Interviewer: The target is a 4-fold beta flower domain-containing protein from a Chloroflexota bacterium, possibly just one domain of it.

Target sequence: MAKKKRKERPGYIWNTYGDWCATLVDGHIWDLRGNWIGWIDENRDVYKADGEWIGTLSRDMRILRKRTARSRALQEHIPETPPKPELPARATLPPSFAELTYSEIDVLEEDPQAFQRISDLKKDMD

Starting binder: MTEEERRYMLKRARRIIAKRMEHLESGQTPEHLKAEYAAQGKTAREVYDELAELLAEIERLIAQ

Structure prediction before any mutation:
């Protein structure tokens, strides 16, 4: 009895230039070296490993946010680091990207170190 | 459109165009863009020349 293979296919996260920036597997985000760096929730909101929201994963697999988006408190419910899955050594072809307006920011285009930067935001305590 | 918004959009467009021209010059154009150009009926040289003209226009607009 063969199992479906859909769960074995990774998602590829891009910037607007078409660079492969990270790999998405079962809602978890891995850098190109295989380190766990964050996750997405059911709304495709993207969180860094420390709980900082950085944007929303678009249909064309870029991390986008509005220029006017307000800072959020760090997410307190951080998932446990999942076991490392099998990760691809190469990405597939990037899609054709939708044009962005001024109000839309490609997070990894503007800040290539977004996942590596340690947040200085605080949890909502005051 | 504010001046900050205009300058941001122009500089971003410049970066994207320059990257595409760089890929064309190096023979490293991503396959999906090659397919898109072919679907438009354009050769790599035609696309490069169009991007160069657009880049020149964008540079003029930034200089204003």
């Amino acid at each position: 009895m063969a199992k479906k293979k859909r769960k074995e296919r990774p998602g590829y996260i891009w910037n607007t230039y078409g660079d492969w920036c990270a790999t998405l597997v079962d809602g978890h985000i891995w850098d190109l070296r295989g380190n766990w760096i964050g996750w997405i929730d059911e709304n495709r909101d993207v969180y860094k490993a420390d709980g900082e929201w950085i944007g929303t994963l678009s249909r064309d697999m870029r991390i986008l946010r509005k220029r006017t988006a307000r800072s959020r408190a760090l997410q307190e419910h951080i998932p446990e680091t999942p076991p490392k899955p099998e990760l691809p050594a190469r990405a597939t072809l990037p899609p054709s990207f939708a044009e962005l307006t001024y109000s839309e920011i490609d997070v990894l285009e503007e800040d290539p170190q977004a996942f590596q930067r340690i947040s200085d935001l605080k949890k909502d305590m005051d | 459109m504010t001046e900050e918004e205009r300058r941001y959009m122009l500089k971003r467009a410049r970066r994207i165009i320059a990257k595409r021209m760089e890929h064309l010059e190096s023979g490293q154009t991503p396959e999906h863009l090659k397919a898109e150009y072919a679907a438009q009926g354009k050769t790599a040289r035609e696309v490069y020349d169009e991007l160069a003209e657009l880049l020149a226009e964008i540079e003029r607009l930034i200089a204003q």

Designer: Every structure and binding effect here is computed, not measured.

Interviewer: The first mutant has E5Y and R12E. Binder E5 packs on target Y102, while binder R12 forms a salt bridge with target E109, close to target R62. Should these swaps go into affinity maturation?

Designer: No, they seem to undermine predicted binding, and no reliable pose emerges. Glutamate at 12 may repel target E109, though either swap could be responsible.

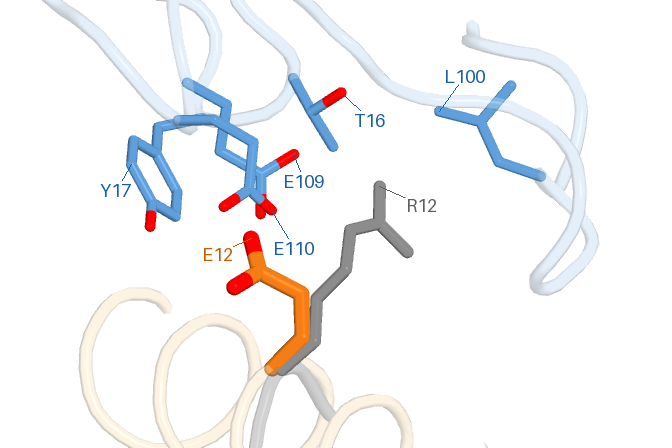
R12E overlaid on the parent's pose near target Y17 and E109, with the old side chain gray, the new one orange and target residues blue. Each close-up shows one of several predicted models, with close polar atoms joined by dashes; some don't hold up in repeat predictions, and the text doesn't count them.

Interviewer: Suppose someone swaps in T29V and V47A, in the binder's loop and third helix. Neither old residue steadily touches the target. Is that an upgrade?

Designer: Yes, a large predicted upgrade, and this becomes the parent. V29 grazes target L93, and A47 makes no steady contact. Binder R12, R15 and P30 gain packing on target T16, Y17 and L93, respectively. Binder R15 loses its salt bridges to target E109 and E110, and binder E31 leaves L93. The binder may sit more snugly, but I can't credit either swap alone.

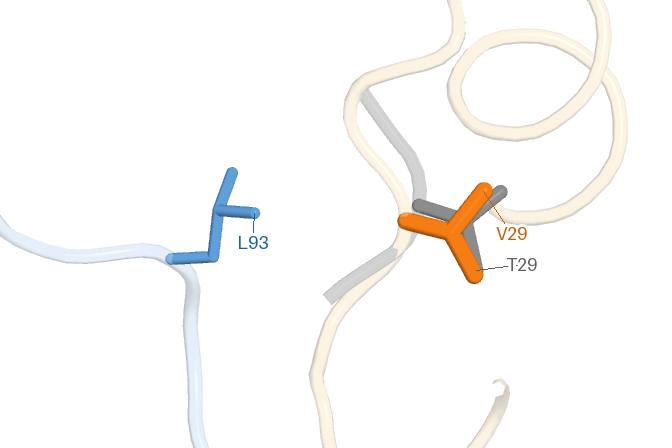
T29V beside target L93, with the old binder overlaid on the new pose.

Interviewer: Binder H23, in the first helix, brushes target L93 and P94. Does H23K raise, lower or preserve binding?

Designer: It lowers predicted binding sharply. The lysine skims target Y17 and G18 instead. Binder R15 regains its bridge to target E109, but binder E4 loses a hydrogen bond to target Y102, and the new T16 and P30 packing disappears. Histidine's compact ring may help seat the helix.

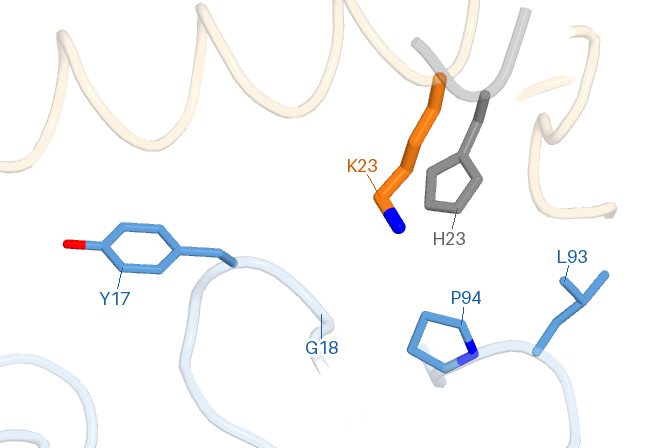
H23K with target Y17, G18, L93 and P94.

Interviewer: Is binding worse or better with E5Y and H23Y, replacing the binder residues on target Y102 and beside L93 and P94?

Designer: Much worse in the prediction, with no dependable pose. Tyrosine could be too bulky at either site.

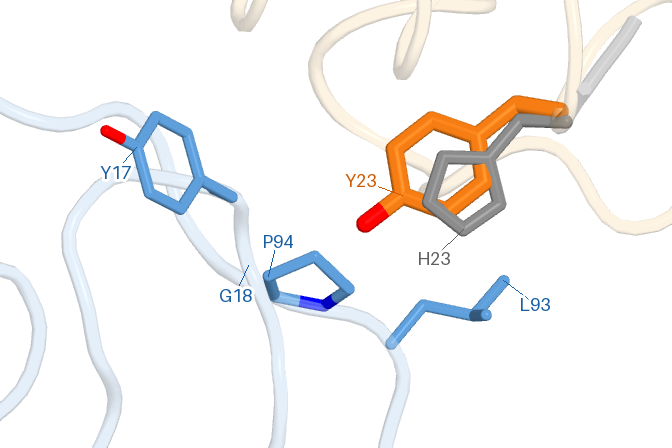
H23Y overlaid on the parent's pose near target Y17, L93 and P94.

Interviewer: Binder E4 hydrogen-bonds to target Y102, and binder K19 forms a salt bridge with target D19. What would you expect from E4M with K19L?

Designer: Probably far weaker binding, and the binder's placement becomes uncertain. Neither hydrophobic side chain can reproduce those polar bonds, though their shares of the loss are unknown.

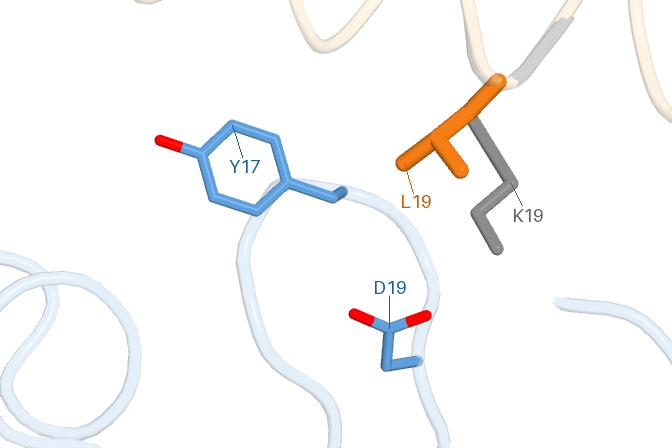
K19L overlaid on the parent's pose near target Y17 and D19.

Interviewer: Should E5L and R12Y go forward? Binder E5 rests on target Y102, and binder R12 now packs on target T16 and L100 while bridging to E109.

Designer: No, predicted binding falls steeply, without a credible pose. Tyrosine cannot supply the salt bridge, but the leucine may also hurt.

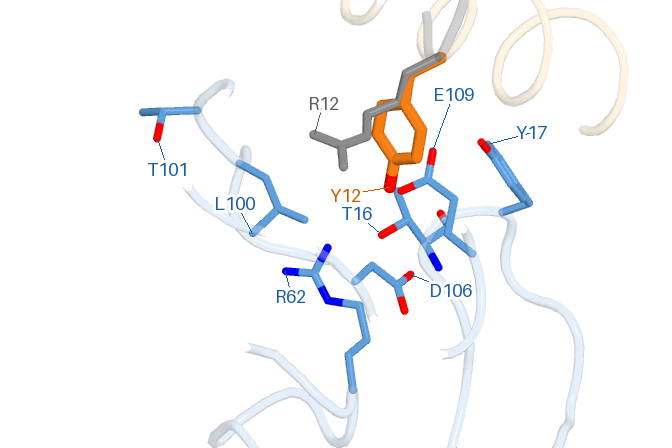
R12Y overlaid on the parent's pose near target T16, L100 and E109.

Interviewer: Suppose we take R12E with V29K, changing that same arginine and the binder valine grazing target L93. An upgrade?

Designer: No, a large predicted downgrade, with no trustworthy pose. An acid would face target E109 and a charge would sit by a leucine, and either might be costly.

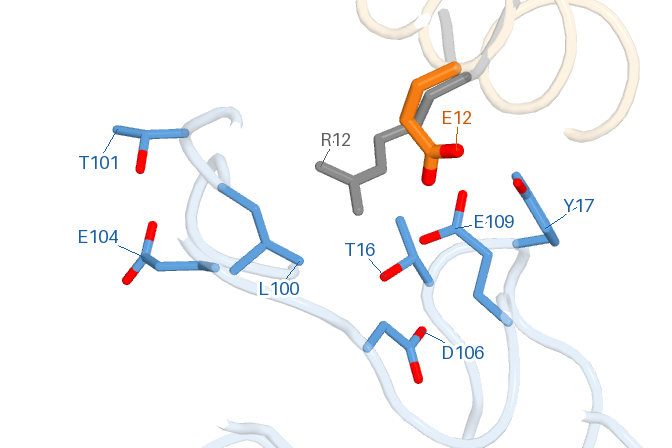
R12E overlaid on the parent's pose near target T16, L100 and E109.

Interviewer: Binder R15 lies against target Y17, and binder K19 pairs with target D19. Do R15E and K19R raise, lower or preserve binding?

Designer: They lower it greatly in the model, leaving the pose unresolved. K19R keeps its positive charge, so I suspect the reversal at 15, though this pair can't establish that.

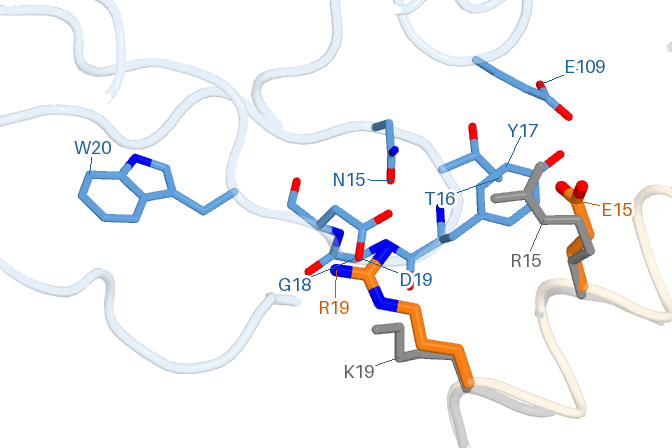
K19R and R15E overlaid on the parent's pose near target Y17, D19 and E109.

Interviewer: Binder A35, in the second helix, has no steady target contact. Is binding worse or better with A35P?

Designer: Much worse, as modelled. The proline makes no steady contact either. Binder P30 leaves target L93 and P94, which binder E31 and H32 take up, and binder R12 comes off target T16. Proline disrupts helical hydrogen bonding, so it may shift the neighboring loop.

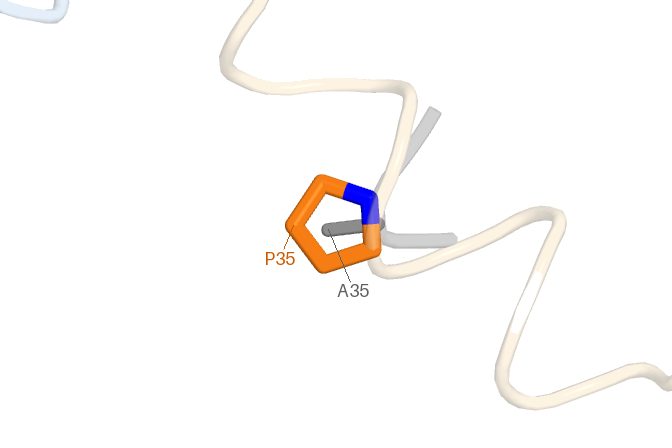
A35P with the old binder overlaid on the new pose and no target residue close enough to draw.

Interviewer: Binder Y8, in the first helix, packs on target Y102 and E110 and hydrogen-bonds to E110. What would you expect Y8E to do?

Designer: Probably weaken binding severely, and no clear pose remains. It likely suffers from losing the ring and placing an acid beside target E110.

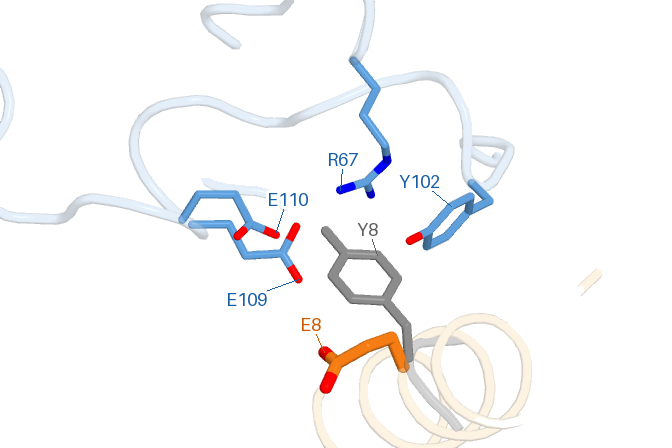
Y8E overlaid on the parent's pose near target R67, Y102 and E110.

Interviewer: Should R15E alone go forward, replacing the binder arginine on target Y17?

Designer: No, it seems to undermine predicted binding badly, and the pose is uncertain. So it does harm without K19R. Arginine can lie along an aromatic ring, whereas glutamate is shorter and may be repelled by the target's nearby acids.

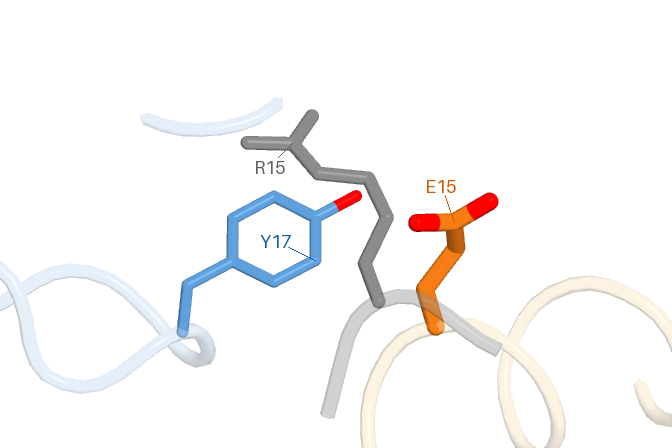
R15E with target Y17.

Interviewer: Suppose someone tries Y8R, replacing the binder tyrosine against target Y102 and E110. Is that an upgrade?

Designer: No, a major predicted downgrade, with no settled pose. Both charges fare badly here, which suggests the site needs tyrosine's ring and perhaps its hydroxyl.

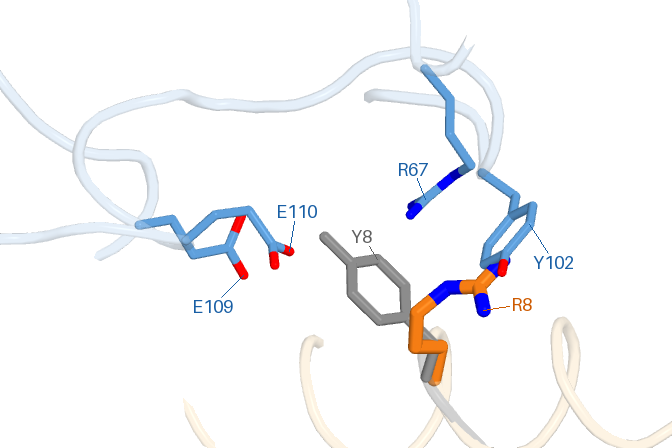
Y8R overlaid on the parent's pose near target R67, Y102 and E110.

Interviewer: Binder E57, in the third helix, has no steady target contact. Does E57R raise, lower or preserve binding?

Designer: It raises predicted binding, and this mutant becomes the parent, keeping T29V and V47A. R57 makes no steady contact either, but binder H23 now packs on target P94. The effect may be indirect, through the binder's fold or overall charge.

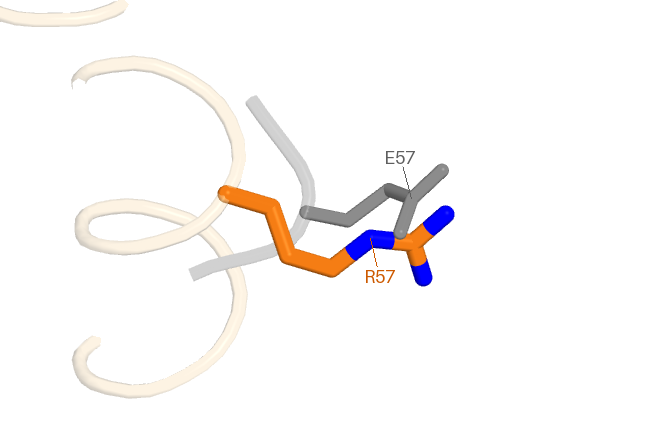
E57R, with no target residue close enough to draw.

Interviewer: Is binding worse or better with E4Q, at the binder residue hydrogen-bonded to target Y102?

Designer: Neither; predicted binding is about unchanged, so the parent stays. Glutamine only brushes Y102, suggesting that this hydrogen bond and the negative charge are dispensable.

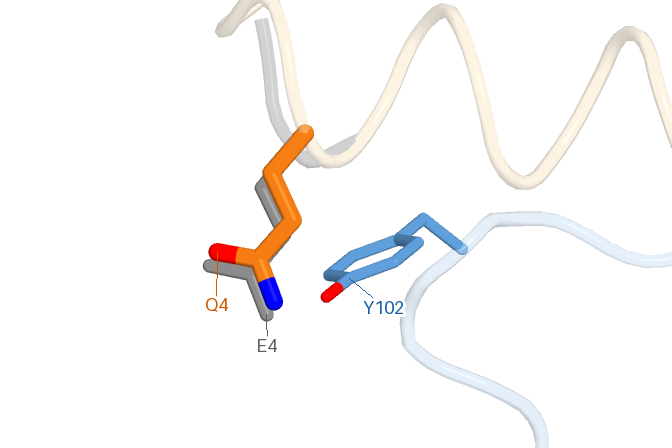
E4Q with target Y102.

Interviewer: Binder K11 sits in the first helix without steady target contact. What would you expect from K11A?

Designer: Probably much weaker binding. Alanine makes no steady contact, and binder H23 loses its packing on target P94. Losing a positive charge might matter, but the contacts don't explain so large a drop.

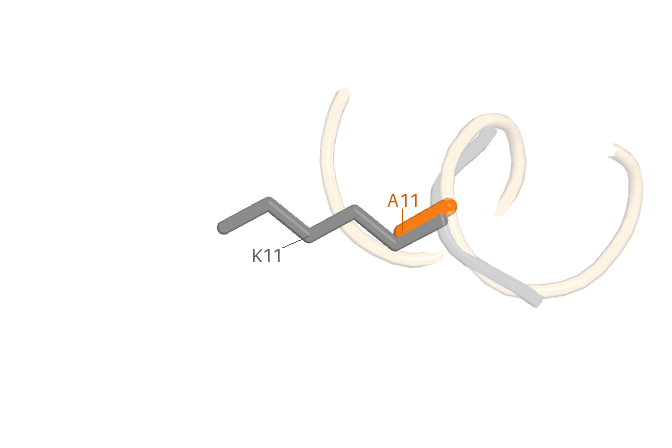
K11A, with no target residue close enough to draw.

Interviewer: Binder Q28, in the loop, lightly touches target L93. Should Q28L go forward?

Designer: It's optional, since predicted binding seems unaffected, and the parent keeps glutamine. Leucine makes the same glancing contact, probably too little for its hydrophobicity to help.

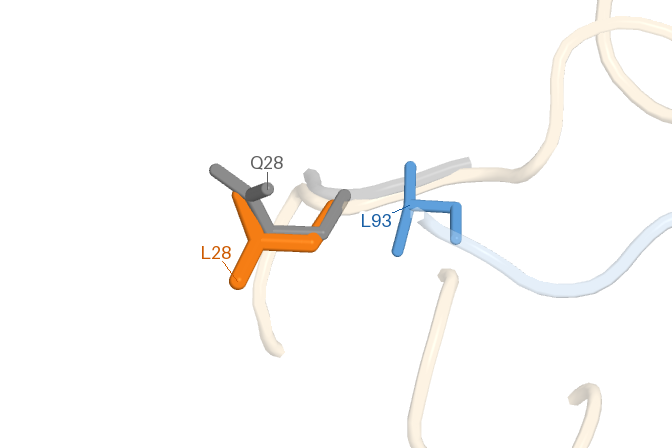
Q28L with target L93.

Interviewer: Suppose we combine Y8Q and R12H. Binder Y8 holds target Y102 and E110. Binder R12 packs on target T16, L100 and E109, bridges to E109 and hydrogen-bonds to the E104 backbone. An upgrade?

Designer: No, a steep predicted downgrade, with no convincing pose. Glutamine has no ring, and histidine lacks arginine's reach and dependable charge. Either could account for it.

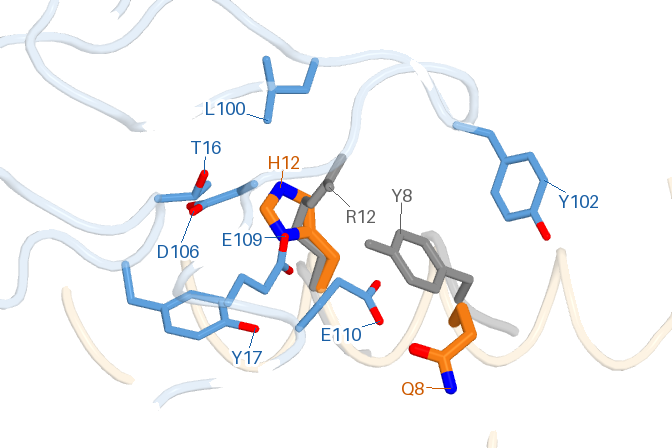
R12H and Y8Q overlaid on the parent's pose near target T16, Y102, E109 and E110.

Interviewer: Binder E4 and E5 both meet target Y102, by hydrogen bond and packing respectively. Do E4D and E5D raise, lower or preserve binding?

Designer: They lower predicted binding heavily, and the pose is unreliable. Charge is conserved, so aspartate's shorter reach or poorer fit in helices may be the cause.

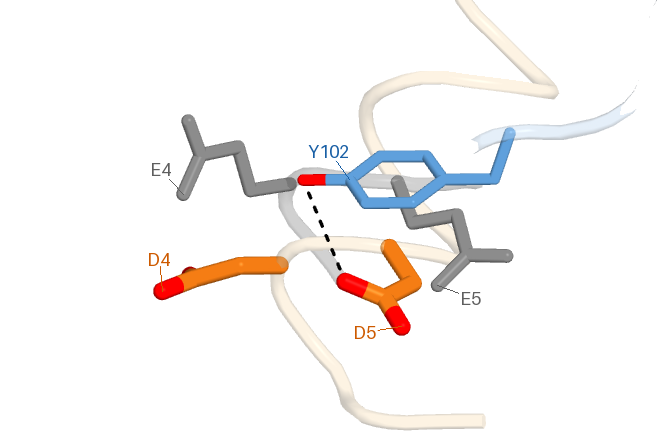
E5D and E4D with target Y102.

Interviewer: Is binding worse or better with E5M alone, at the binder residue lying on target Y102?

Designer: Far worse, by the prediction. Methionine still packs on Y102, while binder H23 loses its packing on target P94. Packing at 5 apparently isn't enough, though the contacts don't show why glutamate does better. The earlier swaps at 5 may therefore have hurt their mutants too.

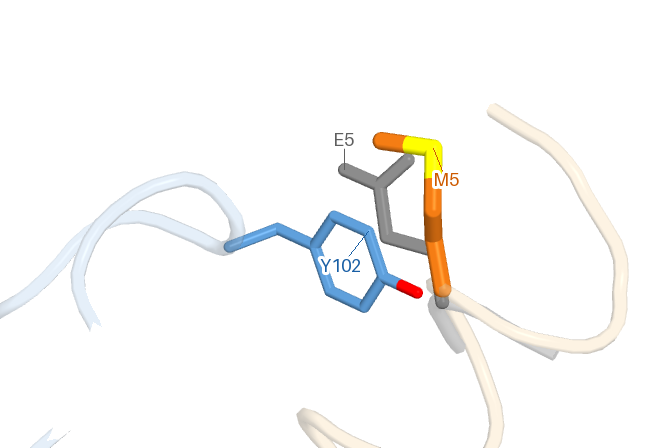
E5M with target Y102.

Interviewer: Which design is best overall?

Designer: The one carrying T29V, V47A and E57R. Its predicted binding is far better than the starting binder's, and its modelled interface is confident.

Final binder: MTEEERRYMLKRARRIIAKRMEHLESGQVPEHLKAEYAAQGKTAREAYDELAELLARIERLIAQ

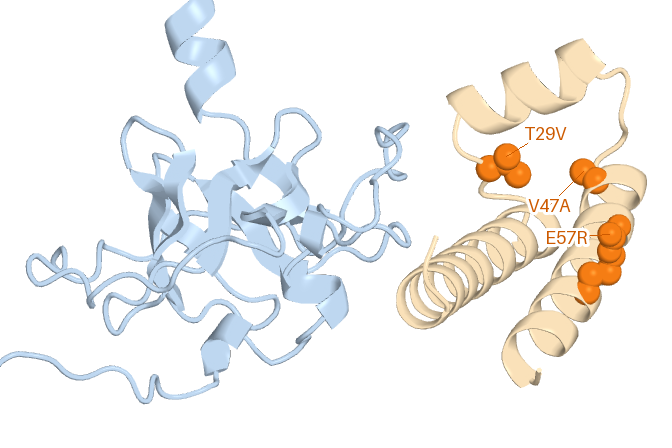
The final complex, with the target pale blue, the binder pale orange and the side chains changed from the start as orange spheres.

Interviewer: What does this target want from a binder?

Designer: The predictions favor a first helix with glutamate at 5 and tyrosine at 8 against target Y102, that tyrosine also bonding to E110. Binder M9 packs on target T101 and Y102, and binder I16 on target T16. Long, positive side chains follow along the helix: R12 to target E109, R15 on target Y17 and K19 to target D19. The case for R12 and K19 rests on contacts and paired swaps only.

Binder H23, P30 and H32 cover the target loop from L93 to S96. The predictions also favor keeping V29 with A47, along with K11 and R57, although these touch the target little or not at all. Glutamine at 4 and leucine at 28 are tolerated. They disfavor either charge at 8, an acid at 15, methionine at 5, alanine at 11, lysine at 23 and proline at 35.